# Working Through a Binder Interface on an Fe2OG Dioxygenase Domain

The target is an Fe2OG dioxygenase domain-containing protein from Bacillariophyta, the diatoms. The site poses a mixed chemical problem. Its strands present nonpolar side chains such as Ile40, Ala42, Leu75 and Met95, but polar or charged residues such as Lys21, Glu72 and Thr97 sit among them, and the strand backbone has hydrogen-bonding groups of its own. A binder has to cover the greasy surface without leaving polar groups unsatisfied.

The binder is an 85-residue miniprotein with three helices and one short strand. Each problem below changes it at one or more positions and compares the mutant with the parent sequence, meaning the best design so far. A mutant predicted to bind better becomes the new parent; otherwise the parent stays. Every structure and every binding outcome here is computed, not measured.

Target sequence: MKVLYGCRDVTVDKNQPHILKYSAEAGYTGVELHHDRCDITANLALSRSDTYVGGGTTIAAIGQVVRLELGEVLLHPGSMVHGGNPITAGTRYLMVTFADLKR

Starting binder sequence: GKTLLDYYTLEEVFQVQAEVQFEAIKEAADILSNLPHKNTIIVKRLSPKIVRKFKKRAKGLSEEEIDRELVKAVAALNEEVDRNN

The predicted pose of the binder on its target:
């Protein structure tokens, strides 16, 4: 259990939060399909969608690209194969949490 | 000032991070416990109050300023967690 959370049903990685920055100018534009080694992955959009071009999260099992608006959180099983679609302009910030369920 | 800490104390930054991630994860755990996991995703919207805080913070800051303040806030948060572990 991490420091500030009172729920003992969920365990969060001690080095959280993870802030991801994608920058088209810097060449860090997305991430290839993969899965996470956790029970639940949470992605919080910290950028307005009008500050970048492209992007979104591909969820392979359902064949969909999920685009988050500022302040939306995408939650999915960690085992679900997904990827970050490249941005072609601008900057996209995300906050990522990896959580394990007890039992 | 134009830093994240000019708008929020370290405690407020930590609380916002916790509320955003922890409550959303807790609700997801409840939903997923009652449904098959395989092809289910959940998209939640944070409360308008929290969203307004993020929008206010980002307005008027350059990308570089945002980067610095996010790095500082996360580093301070992790340092506080490490001290208590």
């Amino acid at each position: 259990m991490k420091v500030l959370y009172g729920c003992r049903d969920v365990t969060v990685d001690k080095n959280q939060p993870h802030i991801l920055k994608y920058s088209a100018e810097a060449g860090y534009t997305g991430v290839e399909l993969h899965h996470d080694r956790c029970d639940i992955t949470a992605n919080l959009a910290l950028s307005r969608s009008d500050t970048y071009v492209g992007g979104g999260t591909t969820i392979a099992a359902i064949g969909q690209v999920v685009r988050l608006e500022l302040g939306e959180v995408l939650l999915h099983p960690g085992s679900m194969v997904h990827g970050g679609n490249p941005i072609t302009a601008g900057t996209r910030y995300l906050m990522v949490t990896f959580a394990d369920l007890k039992r | 000032g134009k830093t994240l800490l000019d708008y929020y104390t370290l405690e407020e930054v930590f609380q916002v991070q916790a509320e955003v991630q922890f409550e959303a994860i807790k609700e997801a755990a409840d939903i997923l416990s009652n449904l098959p996991h395989k092809n289910t995703i959940i998209v939640k919207r944070l409360s308008p109050k929290i969203v307004r805080k993020f929008k206010k913070r980002a307005k008027g800051l350059s990308e570089e300023e945002i980067d610095r303040e996010l790095v500082k806030a996360v580093a301070a948060l992790n340092e506080e967690v490490d001290r208590n572990n």

## Helix 1 and the ends of the chain

Problem: Is binding to the target preserved in the mutant with methionine in place of Phe14, serine in place of Gln21 and tyrosine in place of Asn84? The first two positions are in the binder's helix 1, the third near the end of helix 3.

Solution: No, it is predicted to be reduced. In the parent sequence, Gln21 lies against the target's Met95 and Thr97 and hydrogen-bonds to Thr97, while Phe14 and Asn84 make only slight contact with the target's Val3. The mutant has no binding pose the model is sure of. Serine is shorter than glutamine, so lost reach at position 21 may contribute, but the three substitutions are not separated.

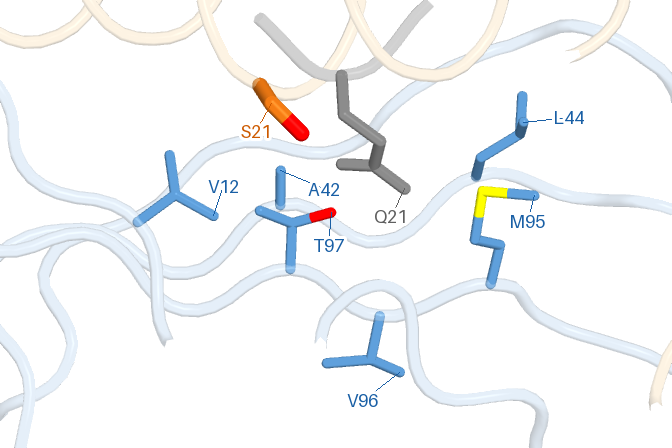
Close-up of serine (orange) in place of the binder's Gln21 (gray), with target residues including Ala42, Met95 and Thr97 in blue. Each close-up shows one of several predicted models, with close polar atoms joined by dashes; only those that persist from model to model count as bonds in the text.

## The binder strand and the end of helix 3

Problem: Evaluate isoleucine in place of Val43, leucine in place of Asn78 and leucine in place of Val81: better binder, worse binder, or equivalent? Position 43 is in the binder's strand; 78 and 81 are in helix 3.

Solution: Better binder, by a large predicted margin. Asn78 only grazes the target's Lys14 to Pro17, whereas Leu78 rests on the target's Ile19 and Tyr93. Residue 43 moves from Leu68 and Glu72 to Val66, and Leu81 lightly meets Ile19. The whole pose shifts, bringing the binder's Phe14 onto the target's Pro17, Ile19 and Met95, at the cost of a salt bridge between the binder's Arg45 and the target's Glu72. Added nonpolar surface probably helps, though no single substitution can claim the gain. All three are carried forward.

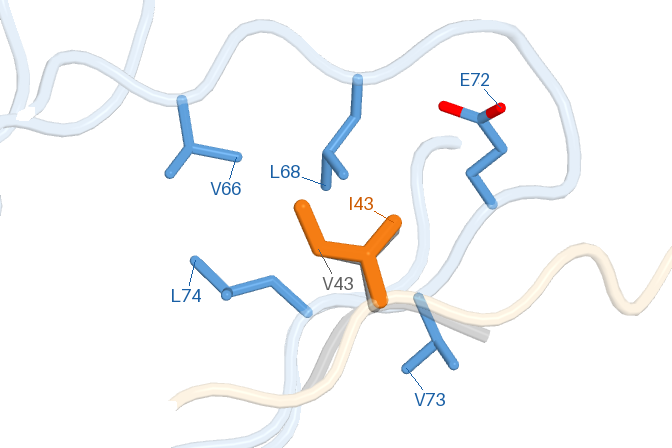
Close-up of isoleucine in place of the binder's Val43, with the target's Val66, Leu68, Glu72, Val73 and Leu74.

## The middle of helix 1

Problem: Assume methionine in place of Ile25, methionine in place of Leu35 and asparagine in place of Leu81 are introduced. Is binding to the target predicted to drop? Position 25 is midway along helix 1, 35 is in a loop and 81 is in helix 3.

Solution: Yes, predicted to drop, and far. Ile25 in the parent sequence is surrounded by the target's Val10, Ile40, Ala42, Leu75 and Thr97. Leu35 has no lasting contact, and Leu81 has a light one with Ile19. The mutant yields no trustworthy pose. Asparagine puts a polar group where a nonpolar one met Ile19, which may hurt, but the share of each substitution is unknown.

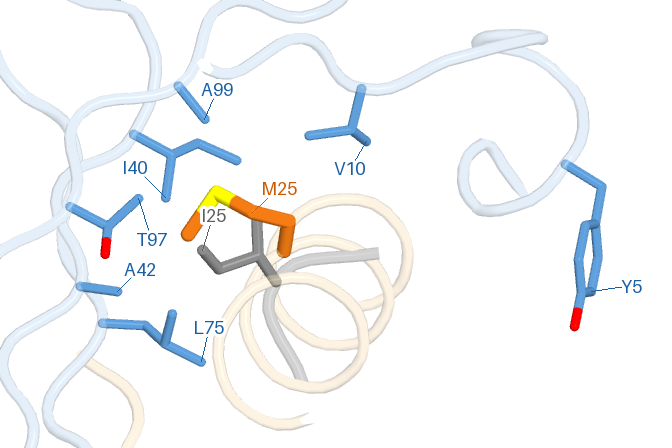
Close-up of methionine in place of the binder's Ile25, with target residues including Ile40, Ala42, Leu75 and Thr97.

Problem: How should the mutant with glutamate in place of Ala18, leucine in place of Ile25 and histidine in place of Leu78 be ranked against the parent sequence in binding the target?

Solution: Far below the parent, by prediction. Ala18, in helix 1, sits on the target's Pro17 and Met95; Ile25 fills the nonpolar patch just described; Leu78 covers Ile19 and Tyr93. None of these contacts can be followed into the mutant, whose pose is uncertain. A plausible reason is that glutamate brings a charge to nonpolar neighbors, but the test does not isolate it.

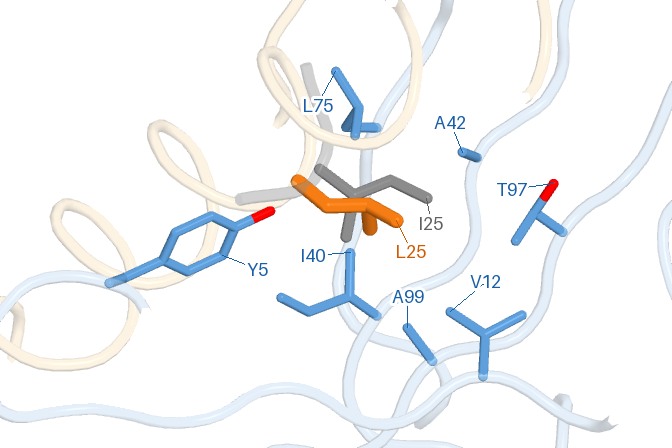
Close-up of leucine in place of the binder's Ile25, with target residues including Ile40, Ala42, Leu75 and Thr97.

## Where the strand meets helix 2

Problem: Is binding to the target preserved in the mutant with phenylalanine in place of Leu46, at the start of the binder's helix 2?

Solution: No, it is predicted to be strongly reduced. Yet residue 46 keeps both its contacts: a backbone-to-backbone hydrogen bond with the target's Gly71 and packing against Val73. The neighboring Ser47 loses its own backbone hydrogen bond with Gly71, while the binder's Gln17 and Gln21 gain contact with Leu44 and Ala24 with Leu75. Phenylalanine is bulkier than leucine and may disturb this junction, but the contacts do not account for so large a fall.

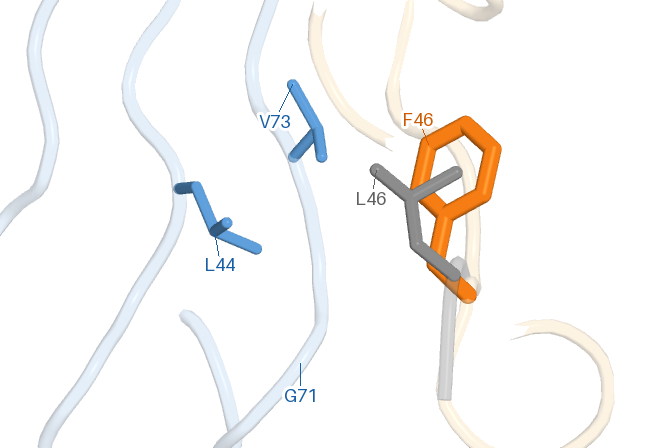
Close-up of phenylalanine in place of the binder's Leu46, with the target's Leu44, Gly71 and Val73.

Problem: Evaluate glutamate in place of Gln15, arginine in place of Ile25 and valine in place of Ala29, all in helix 1: better binder, worse binder, or equivalent?

Solution: Worse binder, by a large predicted margin. Gln15 has no lasting contact with the target, and Ala29 only skims Val10, Ile40 and Leu101. Ile25 is the residue with much to lose, since it packs among mostly nonpolar target side chains. Arginine there is long and charged, a likely poor match. Once more the model finds no reliable pose, and the three substitutions stay entangled.

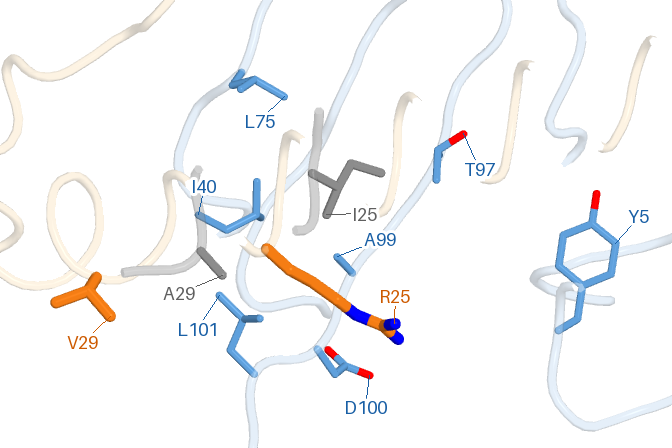
Close-up of arginine in place of Ile25 and valine in place of Ala29 on the binder, with target residues including Ile40, Leu75, Thr97 and Leu101.

Problem: Assume arginine in place of Lys44, in the binder's strand, is introduced. Is binding to the target predicted to drop?

Solution: Yes, and the predicted drop is large. The positive charge is kept, and so is the backbone-to-backbone hydrogen bond between residue 44 and the target's Val73. Changes appear elsewhere: the binder's Ala18 loses Met95, Ile43 loses Val66, and Phe22 trades Val10 for Val3, while Ala24 gains Leu75. These are modest shifts, and they do not clearly explain the result.

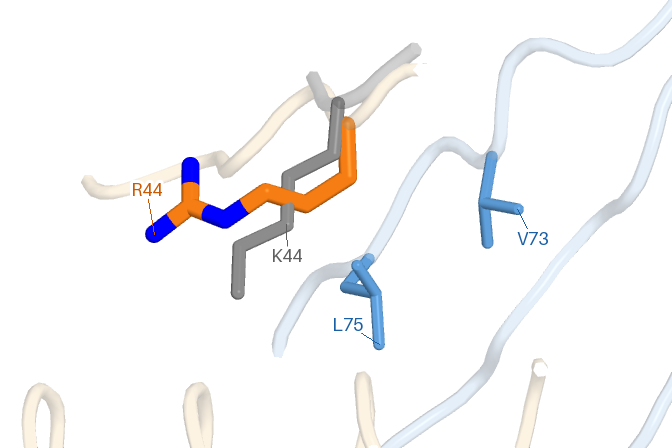
Close-up of arginine in place of the binder's Lys44, with the target's Val73 and Leu75.

Problem: How should the mutant with phenylalanine in place of Ala29, leucine in place of Thr40 and valine in place of Lys44 be ranked against the parent sequence? The positions are in helix 1, a loop and the strand.

Solution: Below the parent, by prediction. Phe29 actually gains packing on the target's Ile40 and Leu101, and Leu40 adds a faint touch of His76 to those of Pro77 and Met80. Residue 44 keeps its backbone bond to Val73. Against this, Ala18 loses Met95, and the side chain of the binder's Ser47 loses a hydrogen bond to the backbone of the target's Leu70. Those losses may matter, but the trio cannot be untangled.

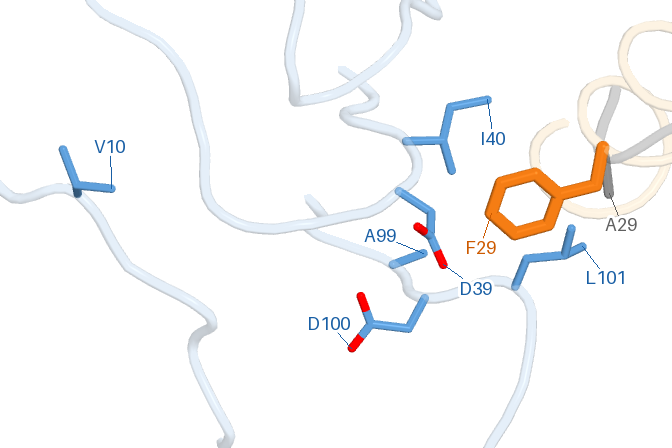
Close-up of phenylalanine in place of the binder's Ala29, with target residues including Val10, Ile40 and Leu101.

## The polar contact of helix 1 and the face of helices 2 and 3

Problem: Is binding to the target preserved in the mutant with aspartate in place of Gln21?

Solution: No, it is predicted to be strongly reduced, and here one substitution bears the whole effect. Gln21 packs on the target's Ala42 and Met95, and its side chain hydrogen-bonds to the backbone of Met95 and to Thr97. With aspartate the model reaches no dependable pose. Aspartate is shorter and negatively charged, and probably cannot replace both the packing and the hydrogen bonds.

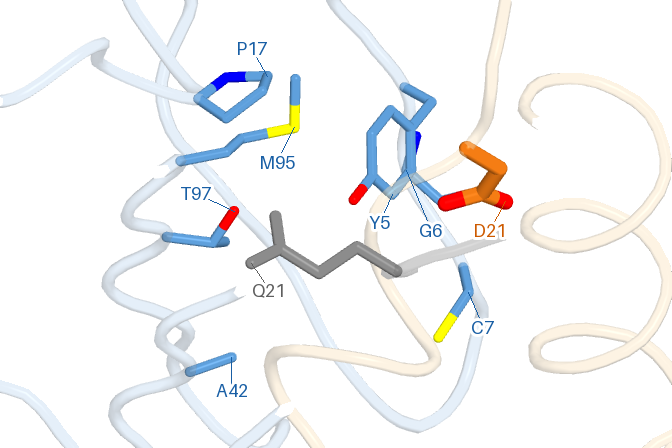
Close-up of aspartate in place of the binder's Gln21, laid onto the earlier design's pose, with target residues including Ala42, Met95 and Thr97.

Problem: Evaluate valine in place of Thr40, arginine in place of Ser47 and tyrosine in place of Val71: better binder, worse binder, or equivalent? These lie in a loop, helix 2 and helix 3.

Solution: Better binder, by prediction. Val71 barely reaches the target's Arg48 and Leu70, whereas Tyr71 packs on both and on Thr51. Arg47 gives up the serine side chain's hydrogen bond to the backbone of Leu70 but keeps its own backbone bond with Gly71. Val40 still makes only light contacts, and the binder's Leu78 gains Leu46 of the target. The larger, aromatic surface of tyrosine is a likely contributor, not a proven one. All three substitutions enter the parent sequence.

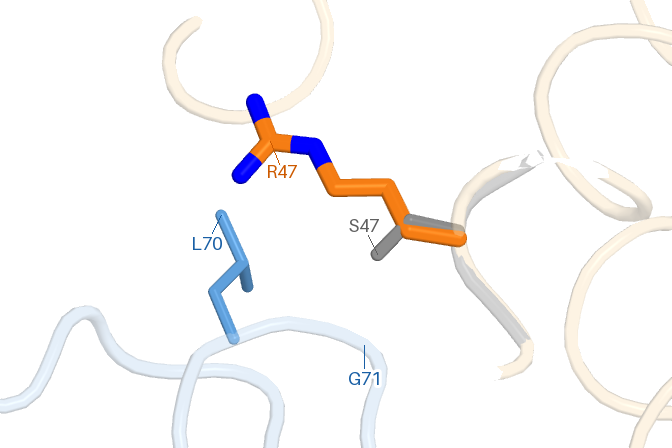
Close-up of arginine in place of the binder's Ser47, with the target's Leu70 and Gly71.

Problem: Assume tyrosine in place of Phe14, phenylalanine in place of Leu35 and tyrosine in place of Val74 are introduced. Is binding to the target predicted to drop?

Solution: No, it is predicted to stay level, so the parent is kept. Tyr14 holds the packing of Phe14 on the target's Pro17, Ile19 and Met95 and adds a side-chain hydrogen bond to the backbone of Pro17. In helix 3, Tyr74 keeps Leu46 and adds Leu70. Residue 35 has no lasting contact either way. Arg45 regains its salt bridge with Glu72, but Ala18 loses Met95. The extra contacts bring no predicted gain.

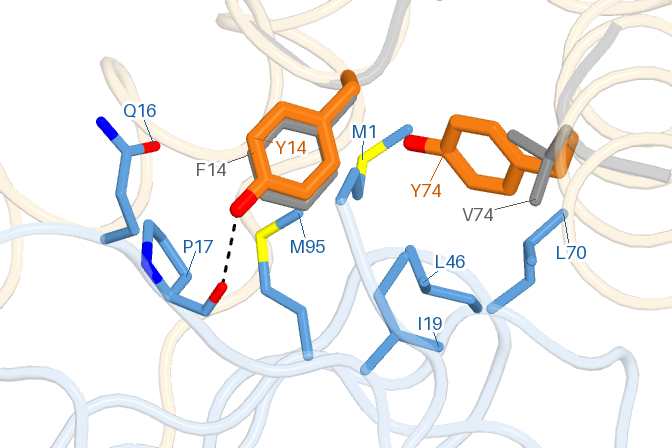
Close-up of tyrosine in place of Phe14 and of Val74 on the binder, with target residues including Pro17, Ile19, Leu46, Leu70 and Met95.

Problem: How should the mutant with asparagine in place of Asp30, alanine in place of Lys44 and phenylalanine in place of Arg47 be ranked against the parent sequence? Position 30 is in helix 1.

Solution: Below the parent, by prediction. Asp30 only brushes the target's Tyr5 to Arg8, and Asn30 gains a side-chain hydrogen bond to the backbone of Val3. Phe47 adds packing on Leu70 and Gly71, and the backbone bonds of residues 44 and 47 survive. Elsewhere, the binder's Leu32 loses His76 and Ile41 loses Ile59. Lost nonpolar contact may be part of the cause, but the local gains make the result hard to read.

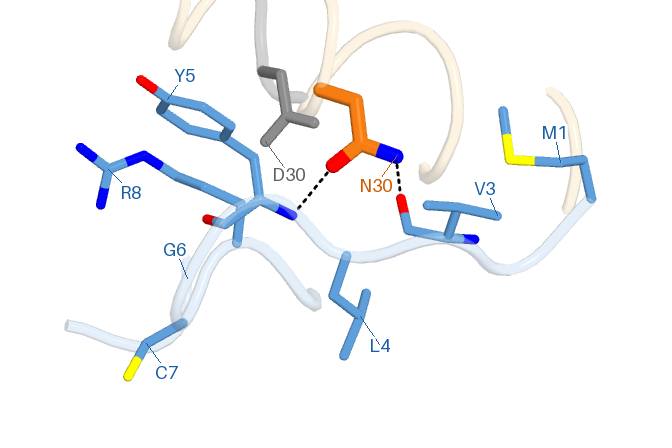
Close-up of asparagine in place of the binder's Asp30, with target residues including Val3, Tyr5, Cys7 and Arg8.

## Helix 1 beside Met95, and the helix 3 flank

Problem: Is binding to the target preserved in the mutant with histidine in place of Gln21, glutamate in place of Asp30 and asparagine in place of Leu78?

Solution: No, it is predicted to be reduced. His21 still packs on the target's Ala42 and Met95, adds Leu44 and Thr97, and keeps the hydrogen bond to Thr97, but it loses the bonds Gln21 makes to the backbone of Ala42 and Met95. Asn78 swaps Leu46 for Lys21 while staying on Tyr93, and Glu30 loses a light contact. Fewer hydrogen bonds at 21 and a more polar residue at 78 both fit the drop; neither is isolated.

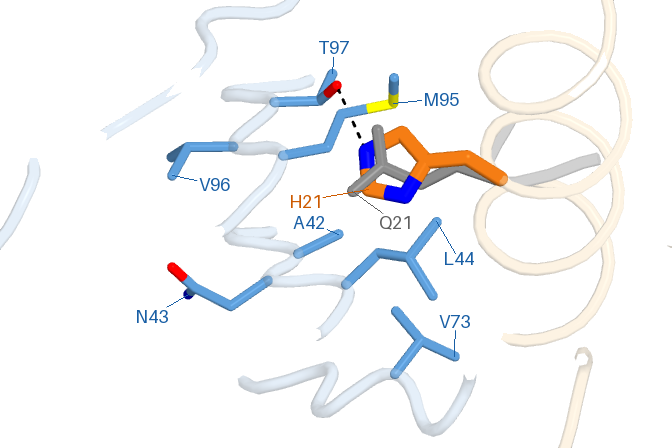
Close-up of histidine in place of the binder's Gln21, with target residues including Ala42, Leu44, Met95 and Thr97.

Problem: Evaluate leucine in place of Gln17, in helix 1: better binder, worse binder, or equivalent?

Solution: Better binder, by prediction, and the credit belongs to this substitution alone. Both residues pack on the target's Met95, so the list of contacts does not change at this position. What changes is polarity: leucine offers a nonpolar side chain to a nonpolar partner, which is the likely reason. Leu17 is carried forward.

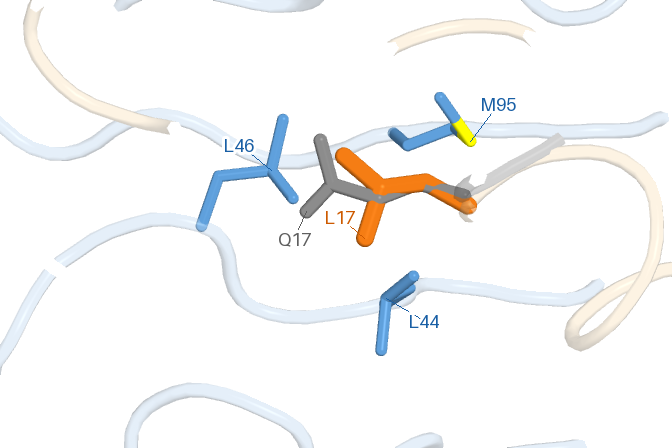
Close-up of leucine in place of the binder's Gln17, with the target's Leu44, Leu46 and Met95.

Problem: Assume asparagine in place of Gln15, also in helix 1, is introduced. Is binding to the target predicted to drop?

Solution: No, it is predicted to stay level. Neither residue has a lasting contact with the target, and both are polar and uncharged, so little change is to be expected. The parent sequence keeps Gln15.

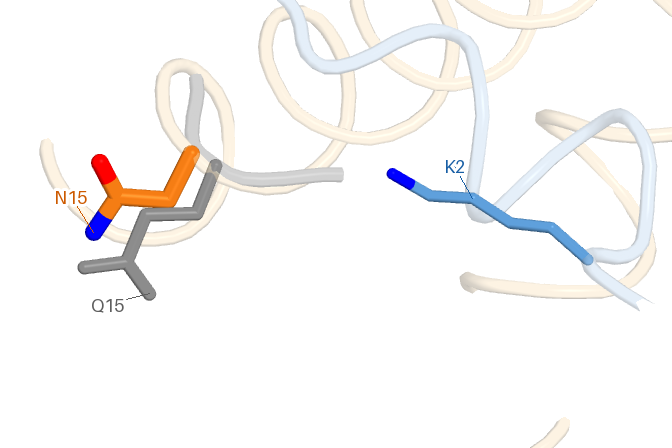
Close-up of asparagine in place of the binder's Gln15, with the target's Lys2.

Problem: How should the mutant with tyrosine in place of Phe14, methionine in place of Leu32 and arginine in place of Glu80 be ranked against the parent sequence? The first two are in helix 1, the last in helix 3.

Solution: Level with the parent, by prediction, and not carried forward. Tyr14 again keeps its packing and adds a side-chain hydrogen bond to the backbone of the target's Pro17. Met32 keeps Ile40 and Pro77 and adds His76. Position 80 has no lasting contact with either residue. As nonpolar packing is maintained, a level result is reasonable.

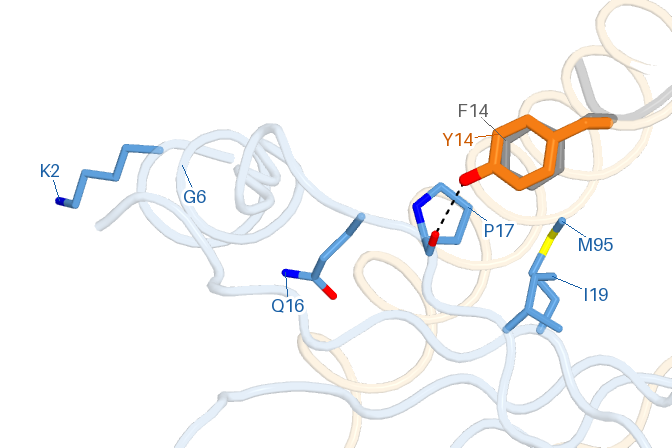
Close-up of tyrosine in place of the binder's Phe14, with target residues including Pro17, Ile19 and Met95.

Problem: Is binding to the target preserved in the mutant with phenylalanine in place of Val74, in helix 3?

Solution: Yes, essentially preserved, by prediction. Phe74 keeps the contact of Val74 with the target's Leu46 and adds Leu70, and the binder's Leu17 gains Leu44. The position seems to tolerate a larger nonpolar side chain without rewarding it. The parent sequence stays as it is.

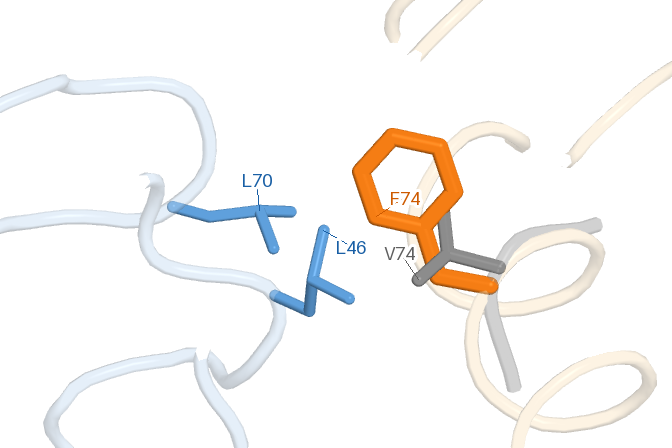
Close-up of phenylalanine in place of the binder's Val74, with the target's Leu46 and Leu70.

Problem: Evaluate lysine in place of Leu17, glutamate in place of Tyr71 and asparagine in place of Glu80: better binder, worse binder, or equivalent?

Solution: Worse binder, by a large predicted margin. Lys17 still packs on the target's Met95, and Glu71 even forms a salt bridge with Arg48 and touches Leu70. But Arg47 loses its backbone bond with Gly71, and Val74 loses Leu46. Position 80 remains without lasting contact. Charge in place of nonpolar surface at 17 is a likely cost, though the substitutions come together. The new salt bridge, at least, does not rescue the mutant.

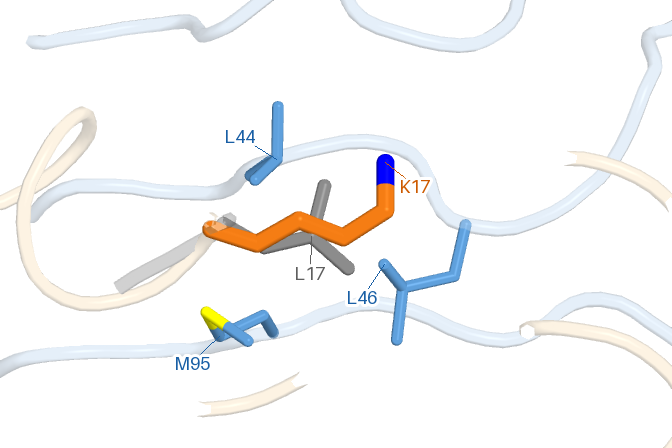
Close-up of lysine in place of the binder's Leu17, with the target's Leu44, Leu46 and Met95.

## The whole interface and what it asks for

The best design overall is therefore the parent sequence that gained Leu17. It is predicted to bind far better than the starting design, and it also carries Val40, Ile43, Arg47, Tyr71, Leu78 and Leu81.

Final binder sequence: GKTLLDYYTLEEVFQVLAEVQFEAIKEAADILSNLPHKNVIIIKRLRPKIVRKFKKRAKGLSEEEIDRELYKAVAALLEELDRNN

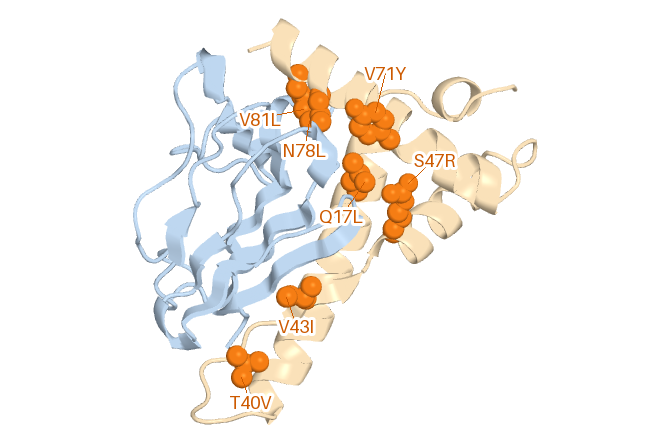
The whole final complex, with the target in pale blue, the binder in pale orange and the side chains that differ from the start as orange spheres.

The predictions favor a nonpolar helix 1 face with one well-placed polar residue. Leucine at 17 suits the target's Met95, and this is the best-supported gain because it was tested alone. Position 14 wants an aromatic residue: phenylalanine and tyrosine are about equal there. Position 21 wants glutamine, which both packs and hydrogen-bonds; aspartate alone is strongly disfavored, and serine and histidine appear only in weaker mutants. Isoleucine at 25 is best left alone, since methionine, leucine and arginine all occur in much weaker mutants, though never by themselves.

Along the strand and into helix 2, the backbone bonds to the target's Val73 and Gly71 recur, but keeping them is not enough. Lysine at 44 and leucine at 46 are favored over every replacement tried, and arginine at 44 and phenylalanine at 46 each fail alone, for reasons the contacts leave unclear.

On helix 3, the predictions favor leucine at 78 and 81, facing the target's Tyr93, Leu46 and Ile19, and tyrosine at 71, beside Arg48. These come from grouped substitutions, so their separate worth is uncertain. Position 74 accepts valine or larger aromatic residues equally. What to avoid, above all, is placing charge or extra polarity against the nonpolar patches, and assuming that one more contact means predicted tighter binding.